Researcher: Which two sequences do we start from?

Modeller: The target is a bacterial protein, Excinuclease ABC subunit C, possibly only one domain of it. The binder is a 92-residue minibinder.

Target: MQRSVNISQPEKSVSDNQRHPLLSDNDINTILVNGAQMSLSKLKRARSFNARIYYYAEIGVYLEVSLSRGAGITDATREQLQQIHKDATHIHMNANKRLALKS
Starting binder: SELEELLKNLGNMSLSEIIEIIDEIVESKEELDEFVKVLVPSQVKKEAKKGNAKKIYKYIDFRAIAKVFISFMPDLEDIKKKIKEELKAIEQ

The two are predicted to dock like this:
Amino acid sequence: MQRSVNISQPEKSVSDNQRHPLLSDNDINTILVNGAQMSLSKLKRARSFNARIYYYAEIGVYLEVSLSRGAGITDATREQLQQIHKDATHIHMNANKRLALKS
Amino acid sequence: SELEELLKNLGNMSLSEIIEIIDEIVESKEELDEFVKVLVPSQVKKEAKKGNAKKIYKYIDFRAIAKVFISFMPDLEDIKKKIKEELKAIEQ
Repeated sequence: MQRSVNISQPEKSVSDNQRHPLLSDNDINTILVNGAQMSLSKLKRARSFNARIYYYAEIGVYLEVSLSRGAGITDATREQLQQIHKDATHIHMNANKRLALKS
Repeated sequence: SELEELLKNLGNMSLSEIIEIIDEIVESKEELDEFVKVLVPSQVKKEAKKGNAKKIYKYIDFRAIAKVFISFMPDLEDIKKKIKEELKAIEQ
């Protein structure tokens, strides 16, 4: 293996599998999972129909983006997002059933 | 269709090109939803390569609010106006 790739520069753009930020929020998998988890928490606490619609949609978007291949998004991340979305769907459907019964 | 060909190249498009597609090519709520649905993952991947977490979250938010606009507003031109405003805000 050659160490010829632009050694004169810090390895920001080259593979840094040996040197990496230990606490980086730039990892796409972390960004997607953390964002979806935050939206799920907000969905659970939402007090209005409009807020529930928005946070449920937001969780769906995290999953939607993860289904696109590339950018280092892993199957483990897709599985986590699918579970988060499944949990969100249960919350959303239960809220809709209660609304329909009251009408 | 013309929209289908443009969707293949979204990652290379500027904001002004994206806005032009919305204005000139998109003719229905269904087409607008499909365009935004494909646009957002391409932009998220672009911003992920730059390490720009803030814009990734902004594009996620944009897709979610666009879904709400498309679902609940009756007039396509009003929806387009709102969506363009949200897109421009991401780049500010």

Researcher: Where do they meet?

Modeller: The binder uses its third and fourth helices. On the target, the fourth helix lies over greasy I28 and I31, then over Y54, E58, V61 and Y62. The third helix sits near E64 and V65 and reaches the loop from S68 to A71. Nothing here is measured in a laboratory: the structures and the binding effects are all computational predictions.

Researcher: Round 1 pairs two substitutions, K to H at position 45 and F to Y at position 72. What do the old residues do?

Modeller: On helix 3, K45 hydrogen-bonds to the target's S68 and to the backbone of R69, and rests against A71. F72, on helix 4, only grazes the target's I53. Predicted binding is improved, so both substitutions carry forward. H45 keeps both hydrogen bonds and now touches G70 and I73, while Y72 sits more firmly on I53. Histidine's polar ring probably suits this loop, but the two changes are not separated.

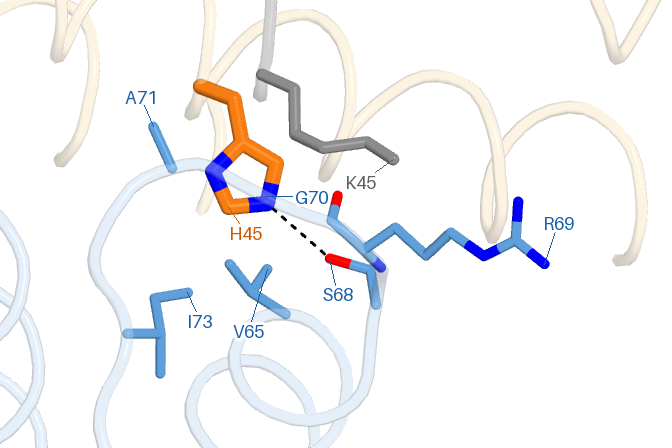
Binder K45H, old side chain gray and new one orange, beside target residues V65, S68, R69, G70, A71 and I73 in blue. Only one of the repeated predictions is pictured each time, with dashes for its possible hydrogen bonds; the text follows the consensus of the predictions, so the two can differ.

Researcher: Round 2 takes Y to F at position 57 and I to V at position 65, both on helix 4.

Modeller: Y57 hydrogen-bonds to the backbone of the target's I31 and lies against I31 and Y62. I65 rests on Y54. Together the substitutions are expected to reduce affinity, and neither is kept. F57 still covers I31 but loses the hydrogen bond and Y62, and V65 makes only slight contact with Y54. The missing hydroxyl is a likely part of the cost, though the smaller V65 may share it.

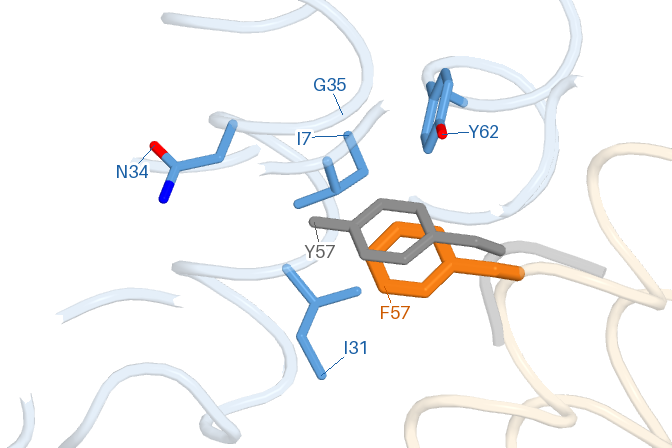
Binder Y57F near target residues I7, I31, N34, G35 and Y62.

Researcher: In round 3, helix 3 changes twice: V to A at position 44, K to Q at position 49.

Modeller: V44 sits on the target's V65, while K49 has no lasting contact. Predicted binding is greatly reduced, and the best design so far stands. The model gives no trustworthy placement for this variant, so new contacts can't be read. Alanine offers less greasy surface to V65, which may contribute, but K49Q is not ruled out.

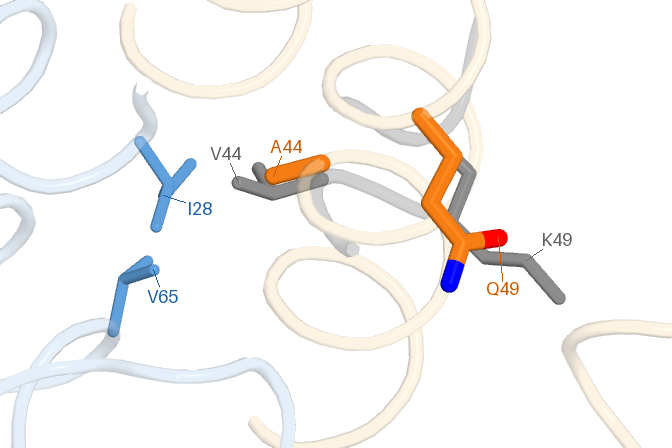
Binder V44A and K49Q, with target residues I28 and V65.

Researcher: Round 4 is a single substitution, I to L at position 56.

Modeller: I56, on helix 4, presses against the target's I31. The swap is expected to reduce affinity sharply, so I56 stays. L56 still reaches I31, but the whole pose shifts, and P41 and I60 both lose V65. The two side chains are equally greasy and equal in size, so shape is the probable difference.

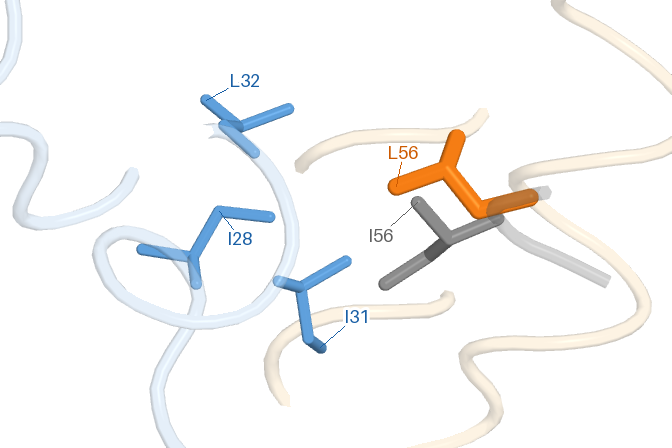
Binder I56L against target residues I28, I31 and L32.

Researcher: Round 5 puts M for V at position 44 and E for A at position 64.

Modeller: V44 covers the target's V65, and A64 nestles on helix 4 against Y54, A57 and E58. Predicted binding falls a long way, and both old residues remain. No reliable pose comes back, so the contacts can't explain the drop. One plausible factor is E64's negative charge, placed where the target already has E58, but V44M is tangled up in the result.

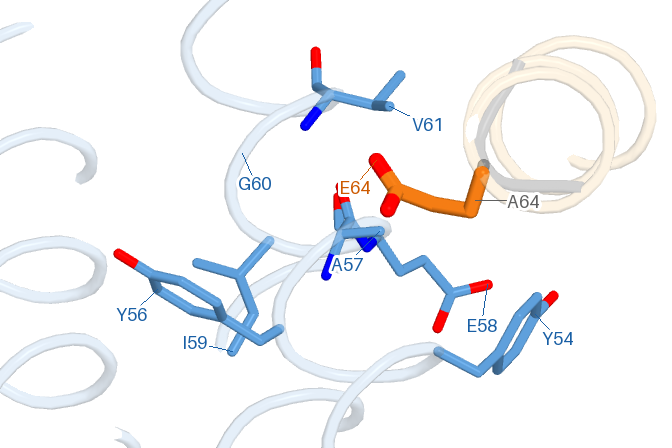
Binder A64E, laid onto the earlier design's pose, near target residues Y54, Y56, A57, E58, I59, G60 and V61.

Researcher: Round 6 combines K to N at position 49 with I to Y at position 56.

Modeller: K49 again has no steady partner, and I56 lies on the target's I31. The pair is expected to reduce affinity severely and is dropped. The prediction doesn't settle on a pose. Tyrosine is much bulkier than isoleucine and may not fit beside I31, although K49N could also matter.

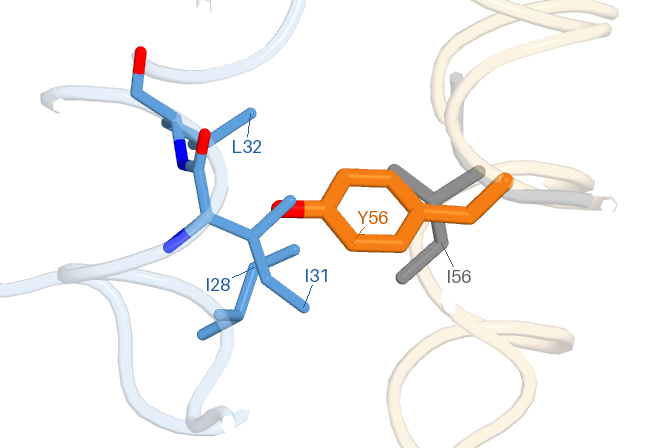
Binder I56Y, laid onto the earlier design's pose, near target residues I28, I31 and L32.

Researcher: For round 7, G becomes A at position 51 and A becomes L at position 64.

Modeller: G51 is in the loop between helices 3 and 4 and touches nothing steadily. A64 meets the target's Y54, A57 and E58. Predicted binding is reduced, and neither change is adopted. L64 holds the same three residues and A51 brushes N26, yet P41 loses V65 and H45 loses its hydrogen bond to the backbone of R69. Leucine's extra bulk may disturb the fit, but G51A could play a part.

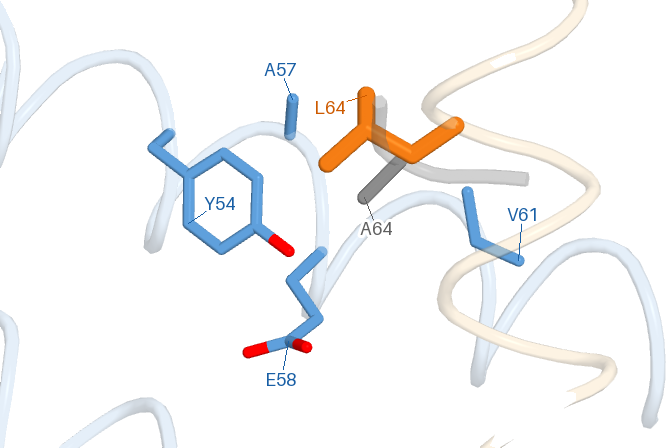
Binder A64L beside target residues Y54, A57, E58 and V61.

Researcher: Round 8 tries L at position 64 again, now with R to M at position 63.

Modeller: R63 touches the target's V61 and forms a salt bridge with E64; A64 has the three neighbors just described. This pair, too, is expected to reduce affinity, and the best design so far is unchanged. M63 contacts V61 and E64, L64 adds V61, and the binder's K67 picks up a salt bridge with E64. D61, however, loses its hydrogen bond to Y54. More greasy contact evidently doesn't ensure a better prediction, and the blame can't be divided.

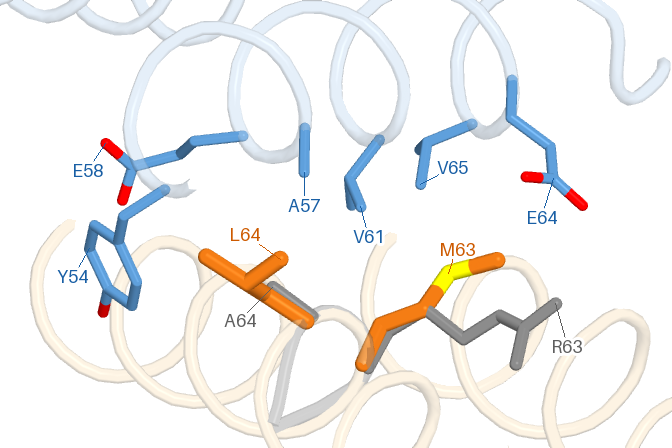
Binder A64L and R63M, with the old binder laid onto the new pose, near target residues Y54, A57, E58, V61, E64 and V65.

Researcher: Round 9 isolates position 63, with R to L.

Modeller: The old residue is the same R63, on V61 and paired with the target's E64. Predicted binding is strongly reduced, so arginine stays. L63 keeps V61 but gives up the charge pairing. K67 takes up a salt bridge with E64, while P41 loses S68 and H45 loses the R69 backbone. Leucine has no charge to offer E64, and K67 apparently doesn't make up for that.

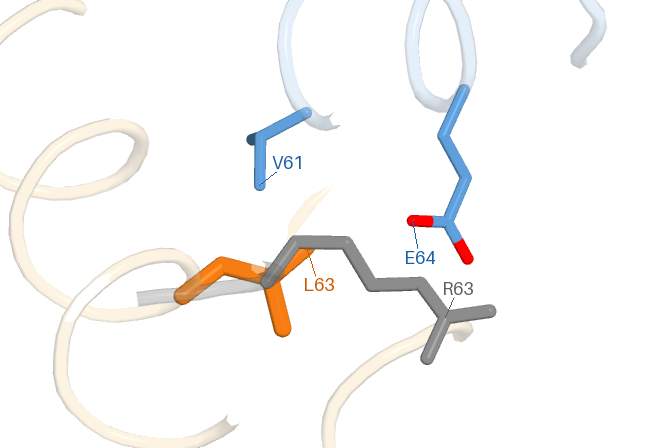
Binder R63L near target residues V61 and E64.

Researcher: Round 10 returns to position 57, Y to V, alone.

Modeller: Y57 has its hydrogen bond to the I31 backbone and its contacts with I31 and Y62 on the target. The substitution is expected to cut affinity heavily, and Y57 is retained. V57 merely skims I31 and Y62. P41's contact with S68 and the hydrogen bonds from H45 to the R69 backbone and from D61 to Y54 also disappear. Valine is smaller and can't hydrogen-bond through its side chain, which fits the loss.

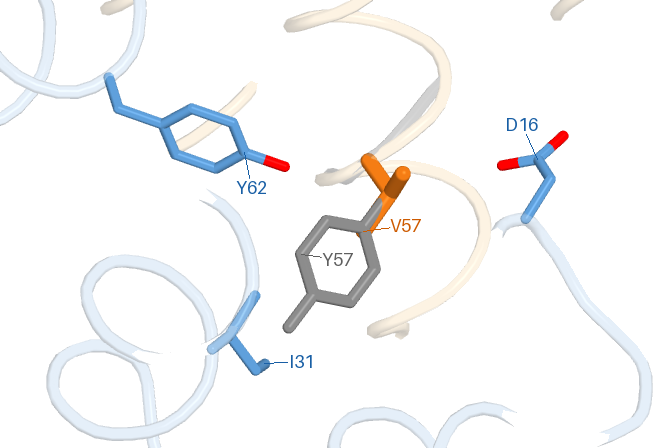
Binder Y57V, with the old binder laid onto the new pose, near target residues D16, I31 and Y62.

Researcher: And E at position 57, in round 11?

Modeller: It replaces the same tyrosine and the same contacts. Predicted binding is again far lower, and the substitution is rejected. E57 finds no steady partner on the target, and H45 loses the R69 backbone. A charged side chain is probably a poor match for greasy I31.

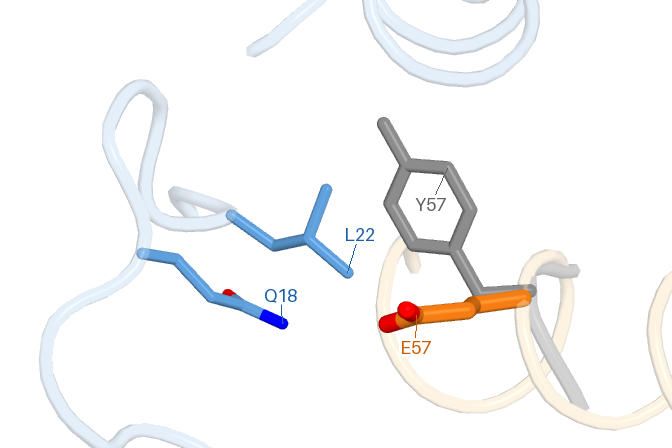
Binder Y57E, with the old binder laid onto the new pose, near target residues Q18 and L22.

Researcher: Round 12 has two substitutions on helix 4: A to F at position 53 and I to T at position 56.

Modeller: Both A53 and I56 rest on the target's I31. Together the changes are expected to reduce affinity greatly, and neither is carried on. There is no dependable pose to read. F53 may be too large and T56 too polar for this spot, but the round can't say which matters more.

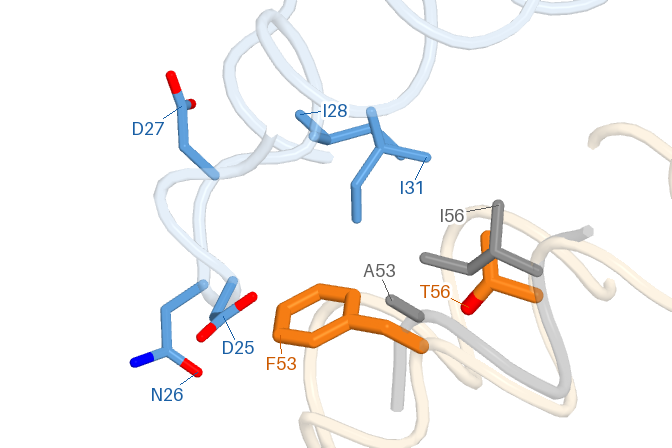
Binder A53F and I56T near target residues D25, N26, D27, I28 and I31.

Researcher: Round 13 moves to helix 1, with G to A at position 11.

Modeller: G11 doesn't touch the target. Predicted binding is improved, and A11 joins the best design so far. It makes no target contact either, and P41's contact with S68 and H45's bond to the R69 backbone are lost, so the interface doesn't explain the gain. Alanine favors helix more than glycine does, so a steadier binder is a reasonable guess.

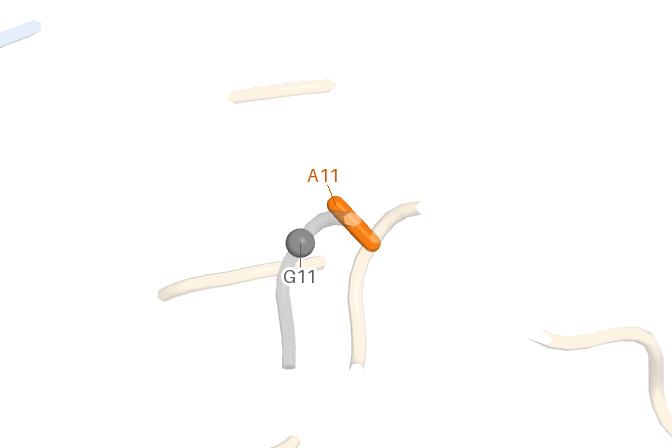
Binder G11A, with no target residue close enough to be drawn.

Researcher: Round 14 reverses a charge, D to K at position 61.

Modeller: D61, on helix 4, hydrogen-bonds to the target's Y54 but sits close to E58, another negative charge. The substitution is expected to enhance affinity, and K61 is kept. It lies only loosely by E58; V68 gains contact with Y54 as A64 loses it. Removing the repulsion from E58 likely outweighs the lost hydrogen bond.

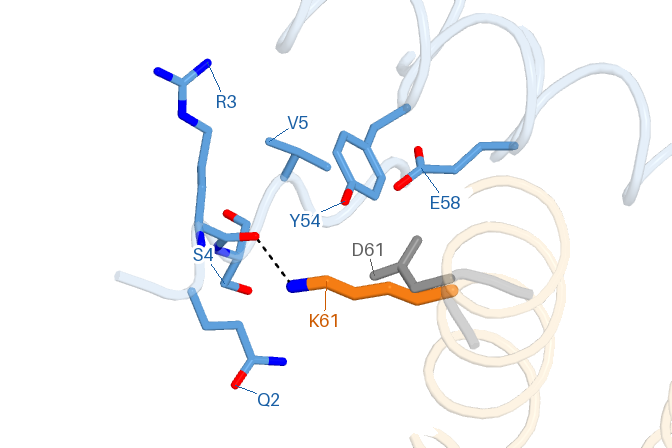
Binder D61K near target residues Q2, R3, S4, V5, Y54 and E58.

Researcher: Round 15 puts M in place of Y at position 72.

Modeller: Y72 lies on the target's I53. Predicted binding is essentially unchanged, so Y72 stays. M72 has no steady contact; A64 regains Y54 while V68 lets it go. The touch on I53 seems to count for little.

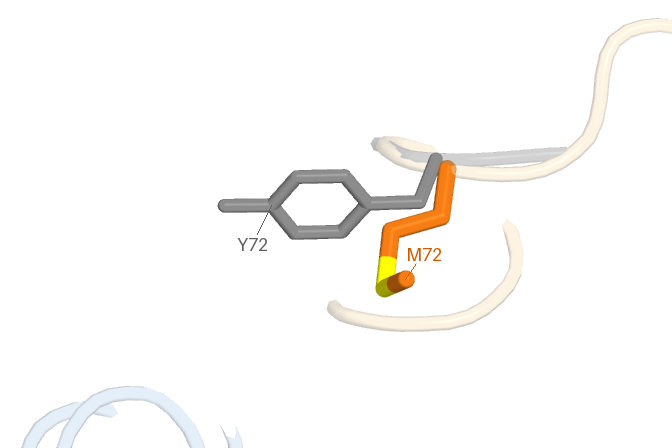
Binder Y72M, with the old binder laid onto the new pose and no target residue close enough to be drawn.

Researcher: Round 16 changes A to S at position 53.

Modeller: A53 sits against the target's I31. The prediction barely moves, and alanine is retained. S53 keeps I31 and also meets D25. Serine is nearly as small as alanine, so it probably fits the same space.

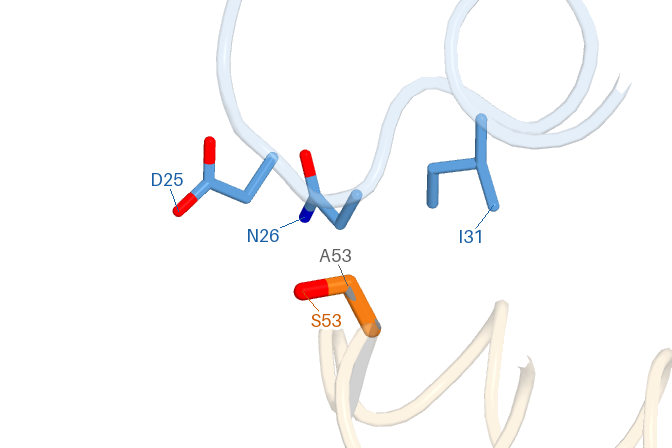
Binder A53S near target residues D25, N26 and I31.

Researcher: Round 17 joins P to I at position 41 with I to K at position 65.

Modeller: P41, on helix 3, touches the target's V65, and I65, on helix 4, touches Y54. Predicted binding is improved, and both substitutions are carried forward. I41 covers V65 and S68, and K65 still rests on Y54. Isoleucine's larger greasy surface suits V65, though the gain can't be assigned to either change alone.

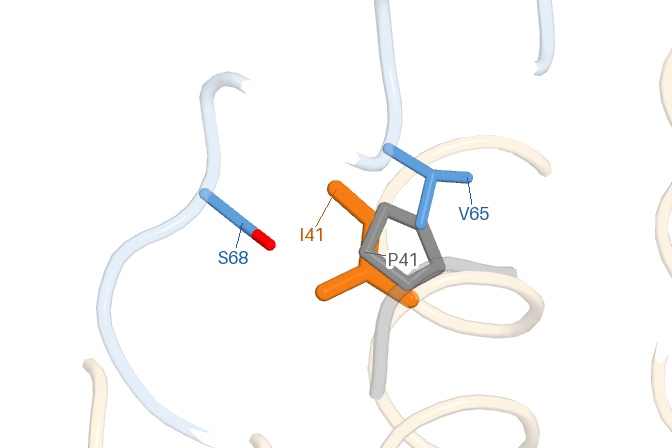
Binder P41I near target residues V65 and S68.

Researcher: Round 18 asks whether L does as well as I at position 41.

Modeller: I41 rests on the target's V65 and S68. Predicted affinity is about the same, so I41 remains. L41 touches the same two residues, which suggests that either greasy shape serves here.

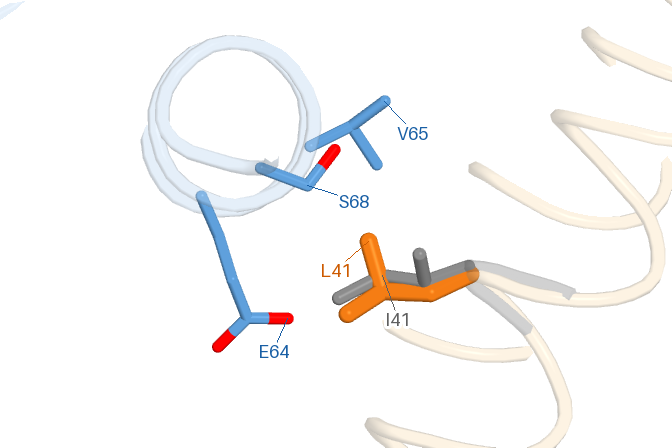
Binder I41L near target residues E64, V65 and S68.

Researcher: Which design is the overall best?

Modeller: The one from round 17, carrying K45H, F72Y, G11A, D61K, P41I and I65K. Its predicted binding is far better than the starting design's.

Final binder: SELEELLKNLANMSLSEIIEIIDEIVESKEELDEFVKVLVISQVHKEAKKGNAKKIYKYIKFRAKAKVFISYMPDLEDIKKKIKEELKAIEQ

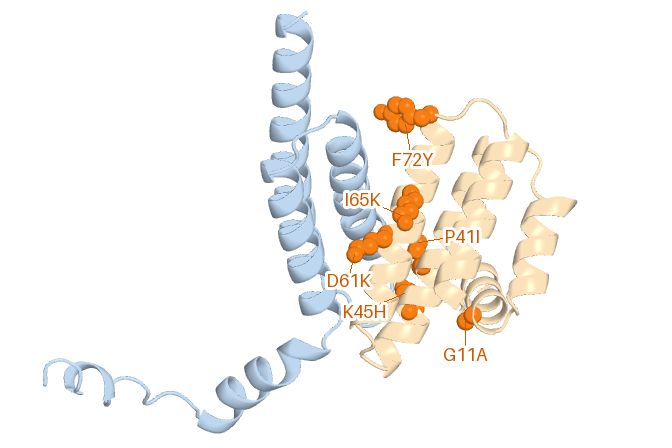
The whole final complex, target pale blue and binder pale orange, with the side chains that differ from the start as orange spheres.

Researcher: What does this target want from a binder?

Modeller: The predictions favor a greasy, closely shaped patch over I28 and I31. Position 56 wants isoleucine: even leucine alone is costly. Position 53 accepts alanine or serine, while phenylalanine fails only in company with I56T. Position 57 wants tyrosine, for both its ring and its hydrogen bond to the I31 backbone; valine and glutamate each do badly alone.

Beside V61 and E64, position 63 favors arginine, which combines greasy contact with a positive charge. The target's E58 makes a negative charge at position 61 unattractive, and lysine does better, even though it ends up near the target's K42. Position 64 seems to prefer small alanine, but leucine and glutamate were tried there only alongside other changes.

Around V65, isoleucine or leucine works at position 41, and valine at 44 looks worth keeping, though its replacements were never tested alone. At position 45, histidine can hydrogen-bond to S68 and lie along G70 and A71. Lysine at 65 is compatible with Y54, while position 72 appears forgiving.

So avoid bulk or polarity near I31, acid near E58, and the loss of positive charge facing E64. Look beyond the interface as well: G11A is predicted to help without touching the target.